The starting design was a 113-residue nanobody (VHH) modelled against a nucleotidyltransferase family protein from Parabacteroides. Every structure and binding outcome described here was predicted by computation, and none was measured.

Target sequence: MYIQQAIRKDVNRFTTICREHGIKTLYAFGSSVTDQFNPETSDIDLLVEMEDMEPMERGEKLLSLWDKLEAFFHRKVDLLTQKATTNPFLLQSINVTKLLLYDNQRKKVLI

Starting nanobody: QVQLVESGGGLVQPGRSLRLSCAASGYNLSRFEMAWYRQAPGKQRELVASINRRGITFYADSVKGRFTISRDNGKNTVYLQMNSLKPEDTAVYYCNVDIFDYWGQGTQVTVSS

Co-folded model of the target and the binder:
Amino acid sequence: MYIQQAIRKDVNRFTTICREHGIKTLYAFGSSVTDQFNPETSDIDLLVEMEDMEPMERGEKLLSLWDKLEAFFHRKVDLLTQKATTNPFLLQSINVTKLLLYDNQRKKVLI
Amino acid sequence: QVQLVESGGGLVQPGRSLRLSCAASGYNLSRFEMAWYRQAPGKQRELVASINRRGITFYADSVKGRFTISRDNGKNTVYLQMNSLKPEDTAVYYCNVDIFDYWGQGTQVTVSS
Repeated sequence: MYIQQAIRKDVNRFTTICREHGIKTLYAFGSSVTDQFNPETSDIDLLVEMEDMEPMERGEKLLSLWDKLEAFFHRKVDLLTQKATTNPFLLQSINVTKLLLYDNQRKKVLI
Repeated sequence: QVQLVESGGGLVQPGRSLRLSCAASGYNLSRFEMAWYRQAPGKQRELVASINRRGITFYADSVKGRFTISRDNGKNTVYLQMNSLKPEDTAVYYCNVDIFDYWGQGTQVTVSS
């Protein structure tokens, strides 16, 4: 699975990115966690839940996180939040495929 | 710093069309999923349509075939074309950016004979 292999090549950097941005949880979903992932053309789909923080700080951290994840994976990332789950087709894709990558309560990457 | 301004609402007769606009300032919206929501009096806000950065769209069943969402990244604007309007479409319409928890003031659409 592409996303797990990519993270395993530099777990410390990935963990640092997650810790620096106030992430509660981070999931991958969609083609990112299936055999249908195309290394040449596929984007990475991620769902993030942020810790509680002031709205301005949250926005700045989300933008920074997005840029750092695109740099880490060397490709475009679709970074989504809980609000995206109001789309039922997207929710179905997330529920069928989601893979927990980081959980702040466990303070580590979970792959 | 990001501001979303909805416009284009009004009072129209059933069967007519309206085009809503959502103009953004303070940030480039091209990388985001954009959505239109609506809220009728006494009801919860509901998703009407969305469009991701790749142009892939979703529509609620109640508007499918009648409404079209589109985006113009050069004008930093998202549109909702609403055709064949029905009284049931009466609501305040809001545009929204998924990654940010921002809501505009909305624009009123009233479909009444």

Residues are numbered sequentially along each chain, without an antibody numbering scheme. The binder's Y27 and F32 in CDR1, with I99 and F100 in CDR3, covered a largely hydrophobic helix face made of target G59, L62, L63 and W66. Beside them, binder R31 formed salt bridges with target D67 and E70, while R53 and R54 in CDR2 paired with target D43 and D78. The target stretch from K83 to F89 met binder F58 in CDR2, N96, D98 and D101 in CDR3, and framework residues Y37, L47 and W103. Each round altered the template, meaning the best design so far.

## Round 1: R31Q+F58W

Once R31Q+F58W was introduced, the predicted interaction with the target weakened. Binder R31 had rested against target W66 and paired with D67 and E70, while binder F58 had touched target P88 and F89. Glutamine lacks the charge for those salt bridges, and tryptophan needs more room than phenylalanine. The variant could not be placed reliably, and either substitution may have been responsible.

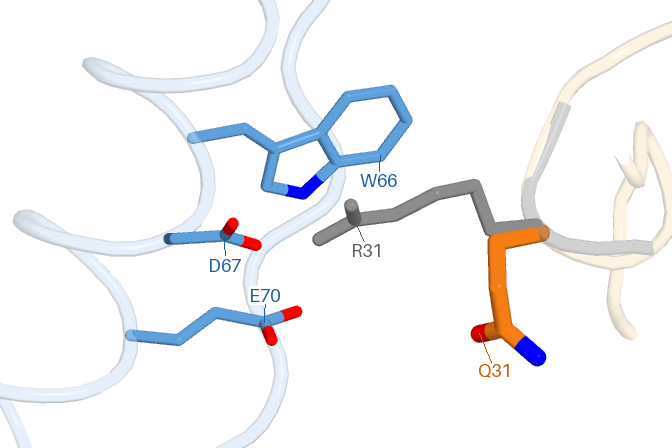
R31Q, laid onto the earlier design's pose near target W66, D67 and E70, with the old side chain gray, the new one orange and target residues blue. Only one of the repeated predictions is pictured each time, with dashes for its possible hydrogen bonds; the text follows the consensus of the predictions, so the two can differ.

## Round 2: F100L

F100L gave what was likely a better binder than the template. In CDR3, F100 had lain against target G59 and L63 and made a backbone hydrogen bond to K83. Leucine lost that bond but kept both helix contacts and added target L62. Its smaller, branched side chain may fit this helix face better than a flat ring. The variant became the template.

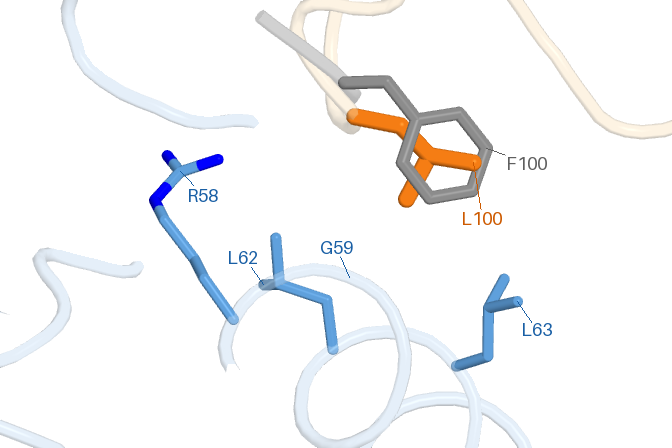
F100L beside target R58, G59, L62 and L63.

## Round 3: Y27V+D98Y+D101S

The Y27V+D98Y+D101S change seemed to hurt predicted binding badly. Binder Y27 had touched target L63, binder D98 had sat against target A84, and binder D101 had formed a salt bridge with target K83. The substitutions shortened one side chain, enlarged another and removed the lysine's charged partner. No dependable structure emerged to help separate these effects, and the template was kept.

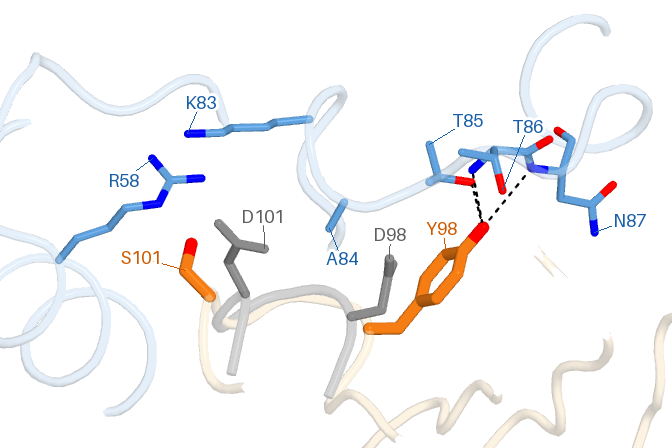
D98Y+D101S with target R58 and K83 through N87.

## Round 4: L100F+D101E

For the L100F+D101E variant, the predicted affinity declined. Binder L100 had contacted target G59, L62 and L63, and restoring phenylalanine undid the gain of round 2, which could be explanation enough. Glutamate at binder position 101 kept the charge that had paired with target K83, on a longer side chain. Its own effect remained unknown, and the variant's placement was uncertain.

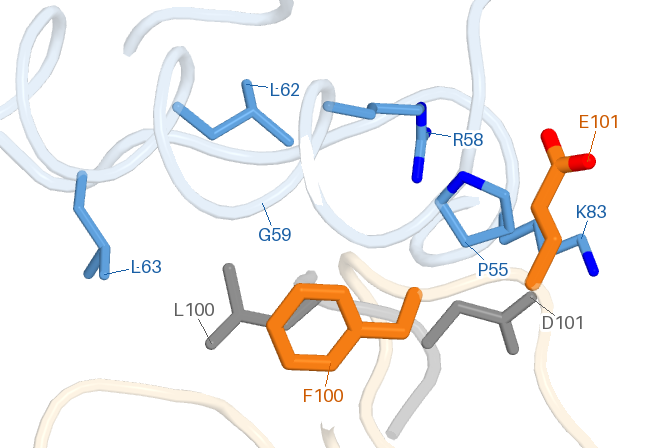
L100F+D101E near target G59, L62, L63 and K83.

## Round 5: R31V+F58Q

As for R31V+F58Q, the nanobody ended up binding far worse in the prediction, with no trustworthy position on the target. Valine is too short and nonpolar to replace binder R31 at target D67 and E70. Glutamine took away the ring that binder F58 had laid against target P88. As in round 1, both positions changed together, so neither could be blamed alone.

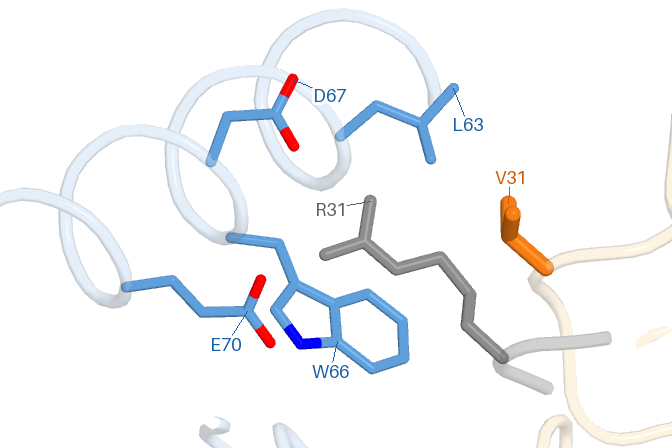
R31V with target L63, W66, D67 and E70.

## Round 6: F32Y+R53Y

With F32Y+R53Y, the modelled association seemed to deteriorate. Binder F32 had nestled against target L63 and W66, where an added hydroxyl might be awkward to bury. Binder R53 had paired with target D43 and D78, leaned on K76 and hydrogen-bonded to the V77 backbone. Losing its charge beside acidic residues is a plausible cost, although the new complex was too uncertain to show this.

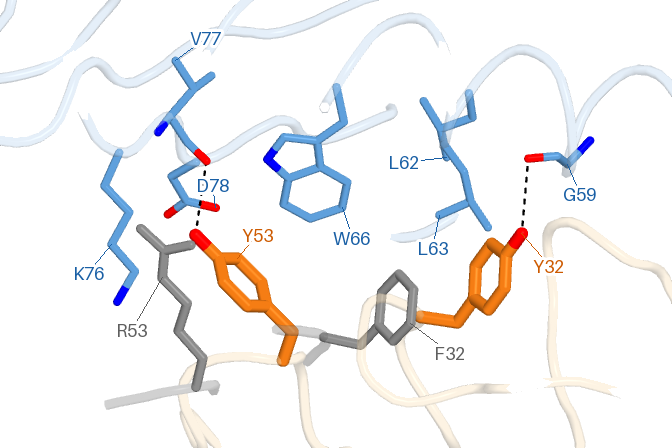
F32Y+R53Y among target L63, W66, K76, V77 and D78.

## Round 7: I99L

Once I99L was introduced, the predicted interaction persisted about unaltered. Leucine kept the contacts of this CDR3 residue with target L62, W66 and L79. It lost those with target L80 and T81 and a backbone hydrogen bond to R58, and binder Q1 no longer touched target M56. The retained hydrophobic contacts may have been the ones that mattered most. The template kept I99.

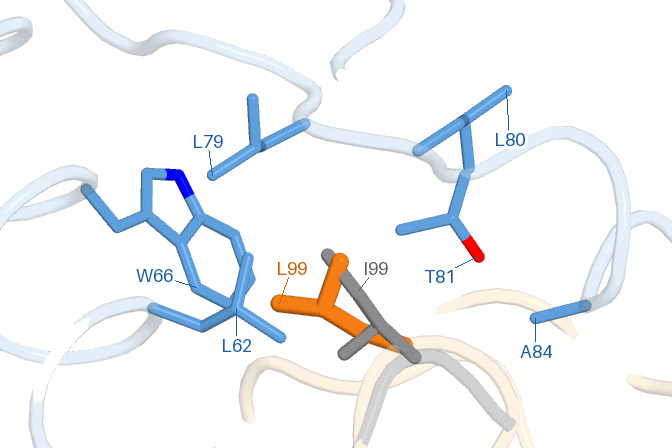
I99L among target L62, W66, L79, L80 and T81.

## Round 8: F58Y+N96Y

F58Y+N96Y left the binder likely on par with the template. Binder F58 had touched target P88, whereas Y58 found no consistent partner. Binder position 96 only grazed target K83, whether as asparagine or tyrosine, and binder L100 lost its contact with target L62. These shifts apparently had little net effect, and neither substitution was retained.

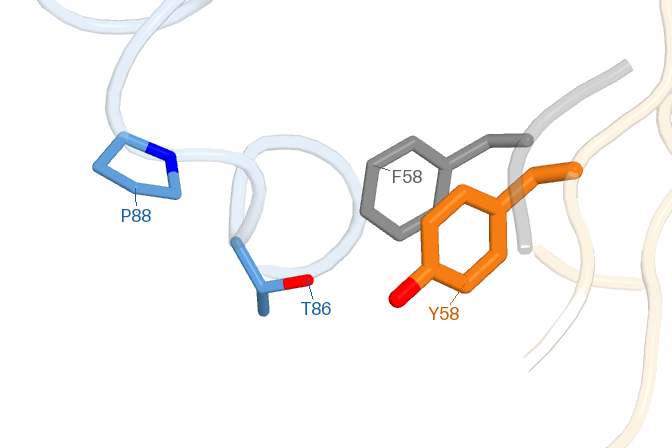
F58Y near target T86 and P88.

## Round 9: R53D+D98M

The R53D+D98M change seemed to hurt predicted binding. Aspartate put a negative charge where binder R53 had paired with target D43 and D78, so repulsion is a reasonable inference. Methionine, however, also replaced binder D98 beside target A84. The variant had no reliable placement, and the share of each substitution was unresolved.

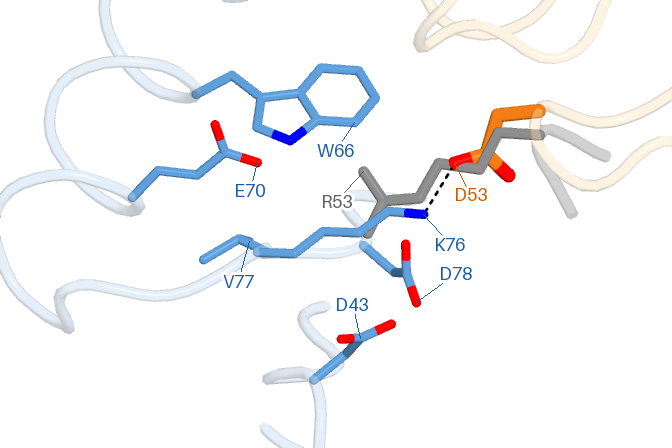
R53D with target D43, E70, K76, V77 and D78.

## Round 10: F58Y

For the F58Y variant, the computed affinity held steady. Tyrosine preserved the ring contact with target P88 and also reached N87. Aromatic rings commonly sit well against proline, and this isolated substitution suggested that either ring would serve. The extra contact brought no clear gain, so the template was unchanged.

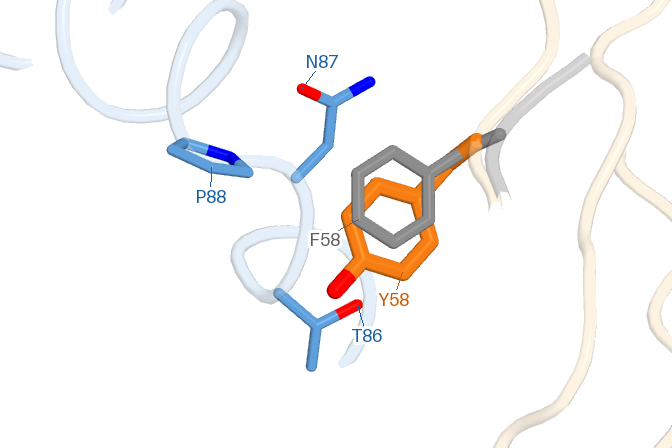
F58Y beside target T86, N87 and P88.

## Round 11: R31N+D98E

As for R31N+D98E, the nanobody was predicted to end up binding far worse, and its position could not be established. Asparagine offers neither the length nor the charge with which binder R31 had engaged target W66, D67 and E70. Glutamate lengthened binder D98, next to target A84, without altering its charge. Each variant so far lacking R31 had fared poorly, which pointed to the arginine, although it had never been changed alone.

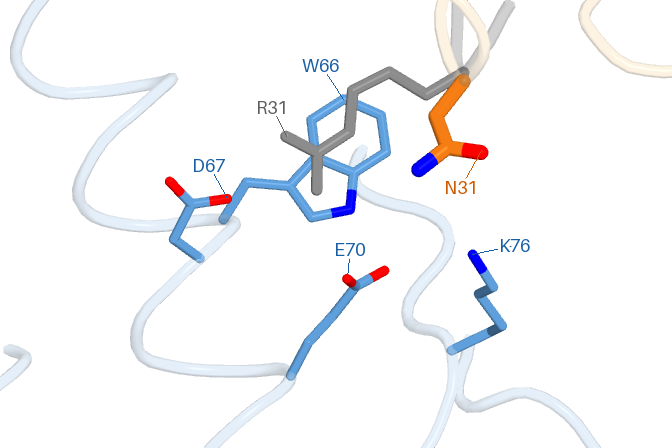
R31N near target W66, D67, E70 and K76.

## Round 12: R54H+F58Y+D98E

With R54H+F58Y+D98E, the modelled association seemed to improve. Binder R54 had formed salt bridges with target D43 and D78, and histidine made a hydrogen bond to D78 instead. Binder Y58 stayed against target P88, while binder E98 reached target T86 as well as A84. Binder R53 lost its contact with target K76.

F58Y alone had been neutral, so the gain may have come from the glutamate's reach, from relieving the crowding of adjacent arginines, or from the combination. The result also made R31N the likelier culprit in round 11. All three substitutions entered the template.

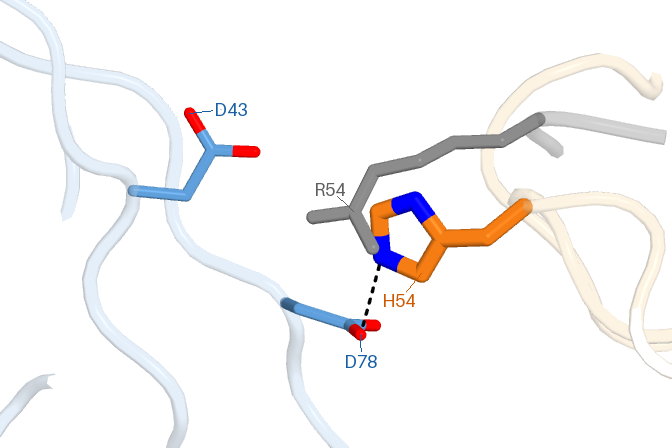
R54H with target D43 and D78.

## Round 13: R53Y+T57Y+Y58T

Once R53Y+T57Y+Y58T was introduced, the predicted interaction weakened sharply. Binder R53 had held target D78 by a salt bridge and the V77 backbone by a hydrogen bond. Binder Y58 had covered target P88, whereas binder T57 had no regular partner. Removing both a charge and a ring from these CDR2 contacts may explain the loss, but no credible complex was available to check.

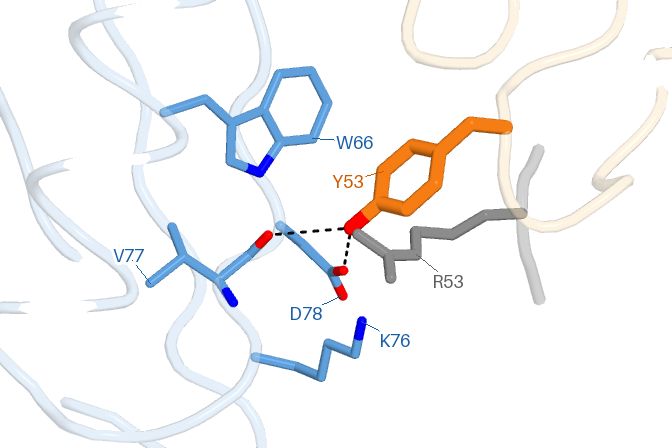
R53Y near target W66, K76, V77 and D78.

## Round 14: E33T

E33T gave a binder likely on par with the template. In CDR1, E33 had lain against target T86 and hydrogen-bonded to its side chain and backbone. The shorter threonine made no lasting contact, while binder H54 gained a hydrogen bond to target D43. Either the glutamate contributed little overall or the new bond compensated. E33 stayed in the template.

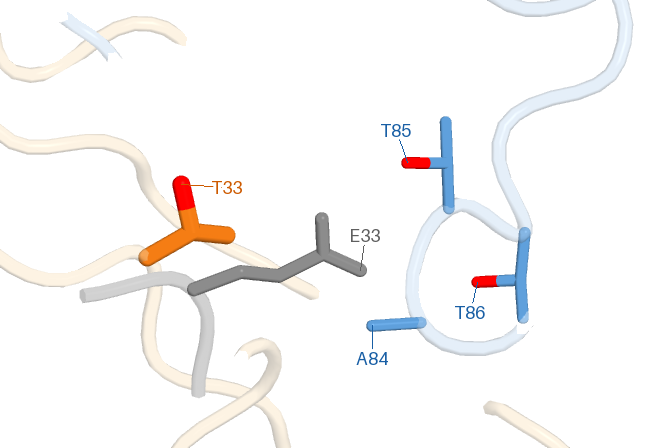
E33T beside target A84, T85 and T86.

## Round 15: F32I+Y58F

The F32I+Y58F change seemed to hurt computed binding. Binder F32 had spanned target L63 and W66, but isoleucine reached only W66. Binder F58 kept target P88 and added N87. Elsewhere, binder R53 gained a salt bridge with target E70, and binder L100 a contact with target G59. Since the two rings at position 58 had been interchangeable in round 10, poorer coverage of the helix by I32 was the likelier cause.

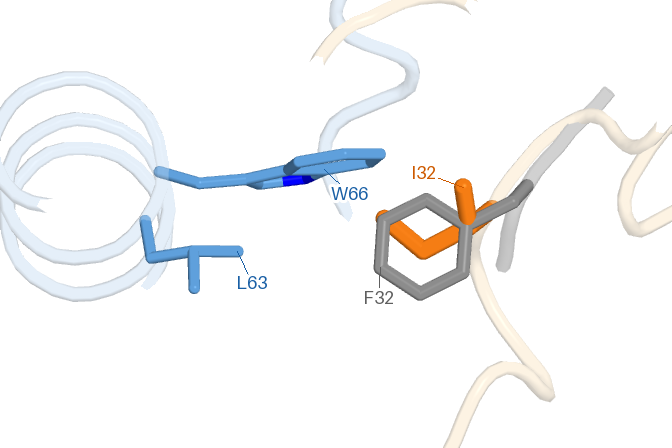
F32I with target L63 and W66.

## Round 16: R53K

For the R53K variant, the predicted affinity declined. Lysine kept the salt bridge with target D78 and added one with D43, but it lost the hydrogen bond to the target V77 backbone. Positive charge alone was therefore apparently not enough at this position. Arginine's flat guanidinium group can donate hydrogen bonds in several directions, which probably let it engage an acid and the backbone together.

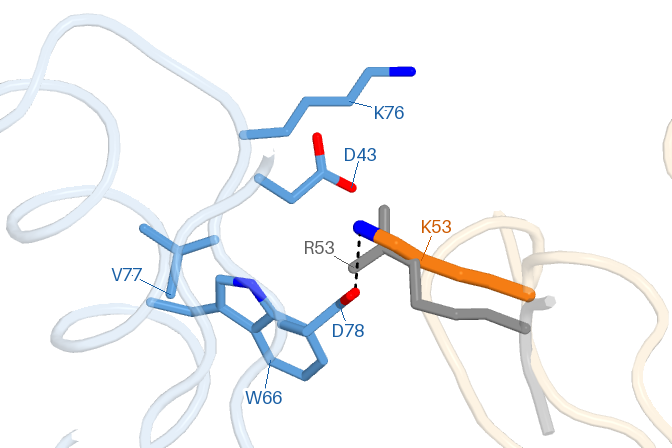
R53K among target D43, K76, V77 and D78.

## Round 17: S50N+L100V

As for S50N+L100V, the nanobody ended up binding worse in the model. In CDR2, S50 had sat closely against target T86 and hydrogen-bonded to it, whereas asparagine merely brushed it. Binder V100 touched target G59 and L63, where leucine in this template had touched L63. The lost hydrogen bond is one possible explanation, but valine's shorter shape could also have contributed.

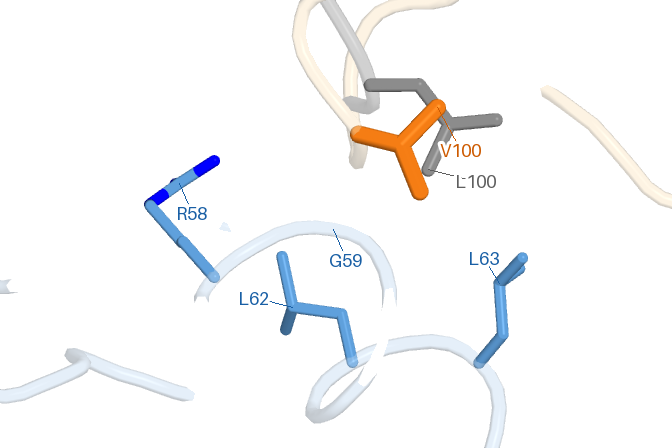
L100V beside target R58, G59, L62 and L63.

## Round 18: E33R+S50D

With E33R+S50D, the modelled association seemed to improve greatly. Binder E33 and S50 had both hydrogen-bonded to target T86. Now binder R33 formed a salt bridge with target D78 and lay along L80 and L90, while binder D50 hydrogen-bonded to target N87. Arginine suits such a site because its long chain can cover leucines as its tip meets an acid.

Other contacts shifted too. Binder R53 exchanged its salt bridge with target D78 for one with E70, binder Y37 gained a hydrogen bond to target T86, and binder L47 reached target N87. Binder I99 lost its backbone bond to target R58 and its contact with T81. Neither substitution was tested alone, so the credit belongs to the pair, and both were kept.

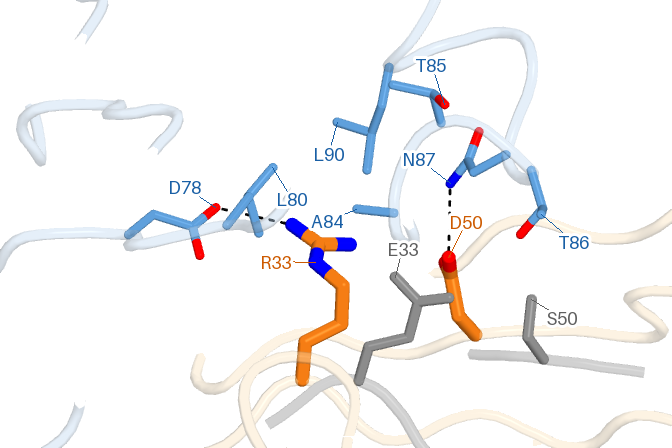
E33R+S50D with target D78, L80, T86, N87 and L90.

## What the predictions favored

The best design carried E33R+S50D+R54H+F58Y+D98E+F100L. It was predicted to bind far better than the starting nanobody, with a confidently modelled interface.

Final nanobody: QVQLVESGGGLVQPGRSLRLSCAASGYNLSRFRMAWYRQAPGKQRELVADINRHGITYYADSVKGRFTISRDNGKNTVYLQMNSLKPEDTAVYYCNVEILDYWGQGTQVTVSS

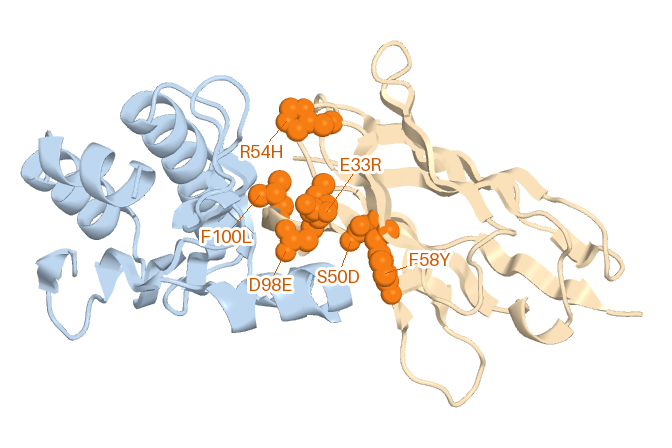
The whole final complex, with the target pale blue, the binder pale orange and side chains that differ from the start as orange spheres.

The predictions favored hydrophobic cover for the target helix around G59, L62, L63 and W66. On the binder, this meant rings at positions 27 and 32, isoleucine or leucine at 99, and leucine in preference to phenylalanine at 100. Around that patch, they favored arginines facing acids: binder R31 at target D67 and E70, binder R33 at target D78, and binder R53 at target E70 and the V77 backbone.

Along target T81 to P88, the favored binder offered hydrogen-bonding side chains at Y37, D50 and E98, nonpolar support from L47 and W103, and phenylalanine or tyrosine at 58. Binder H54 hydrogen-bonded to target D43. The evidence for binder R33, D50, H54 and E98 came from combinations, so they are best carried over with their accompanying substitutions.

The predictions argued most directly against replacing binder R53, even with lysine. Less directly, since other substitutions came along, they disfavored removing binder R31, altering F32 or giving up the ring at 58. They also gave little reason to chase added contacts alone, as some variants gained salt bridges and were still predicted to bind more weakly.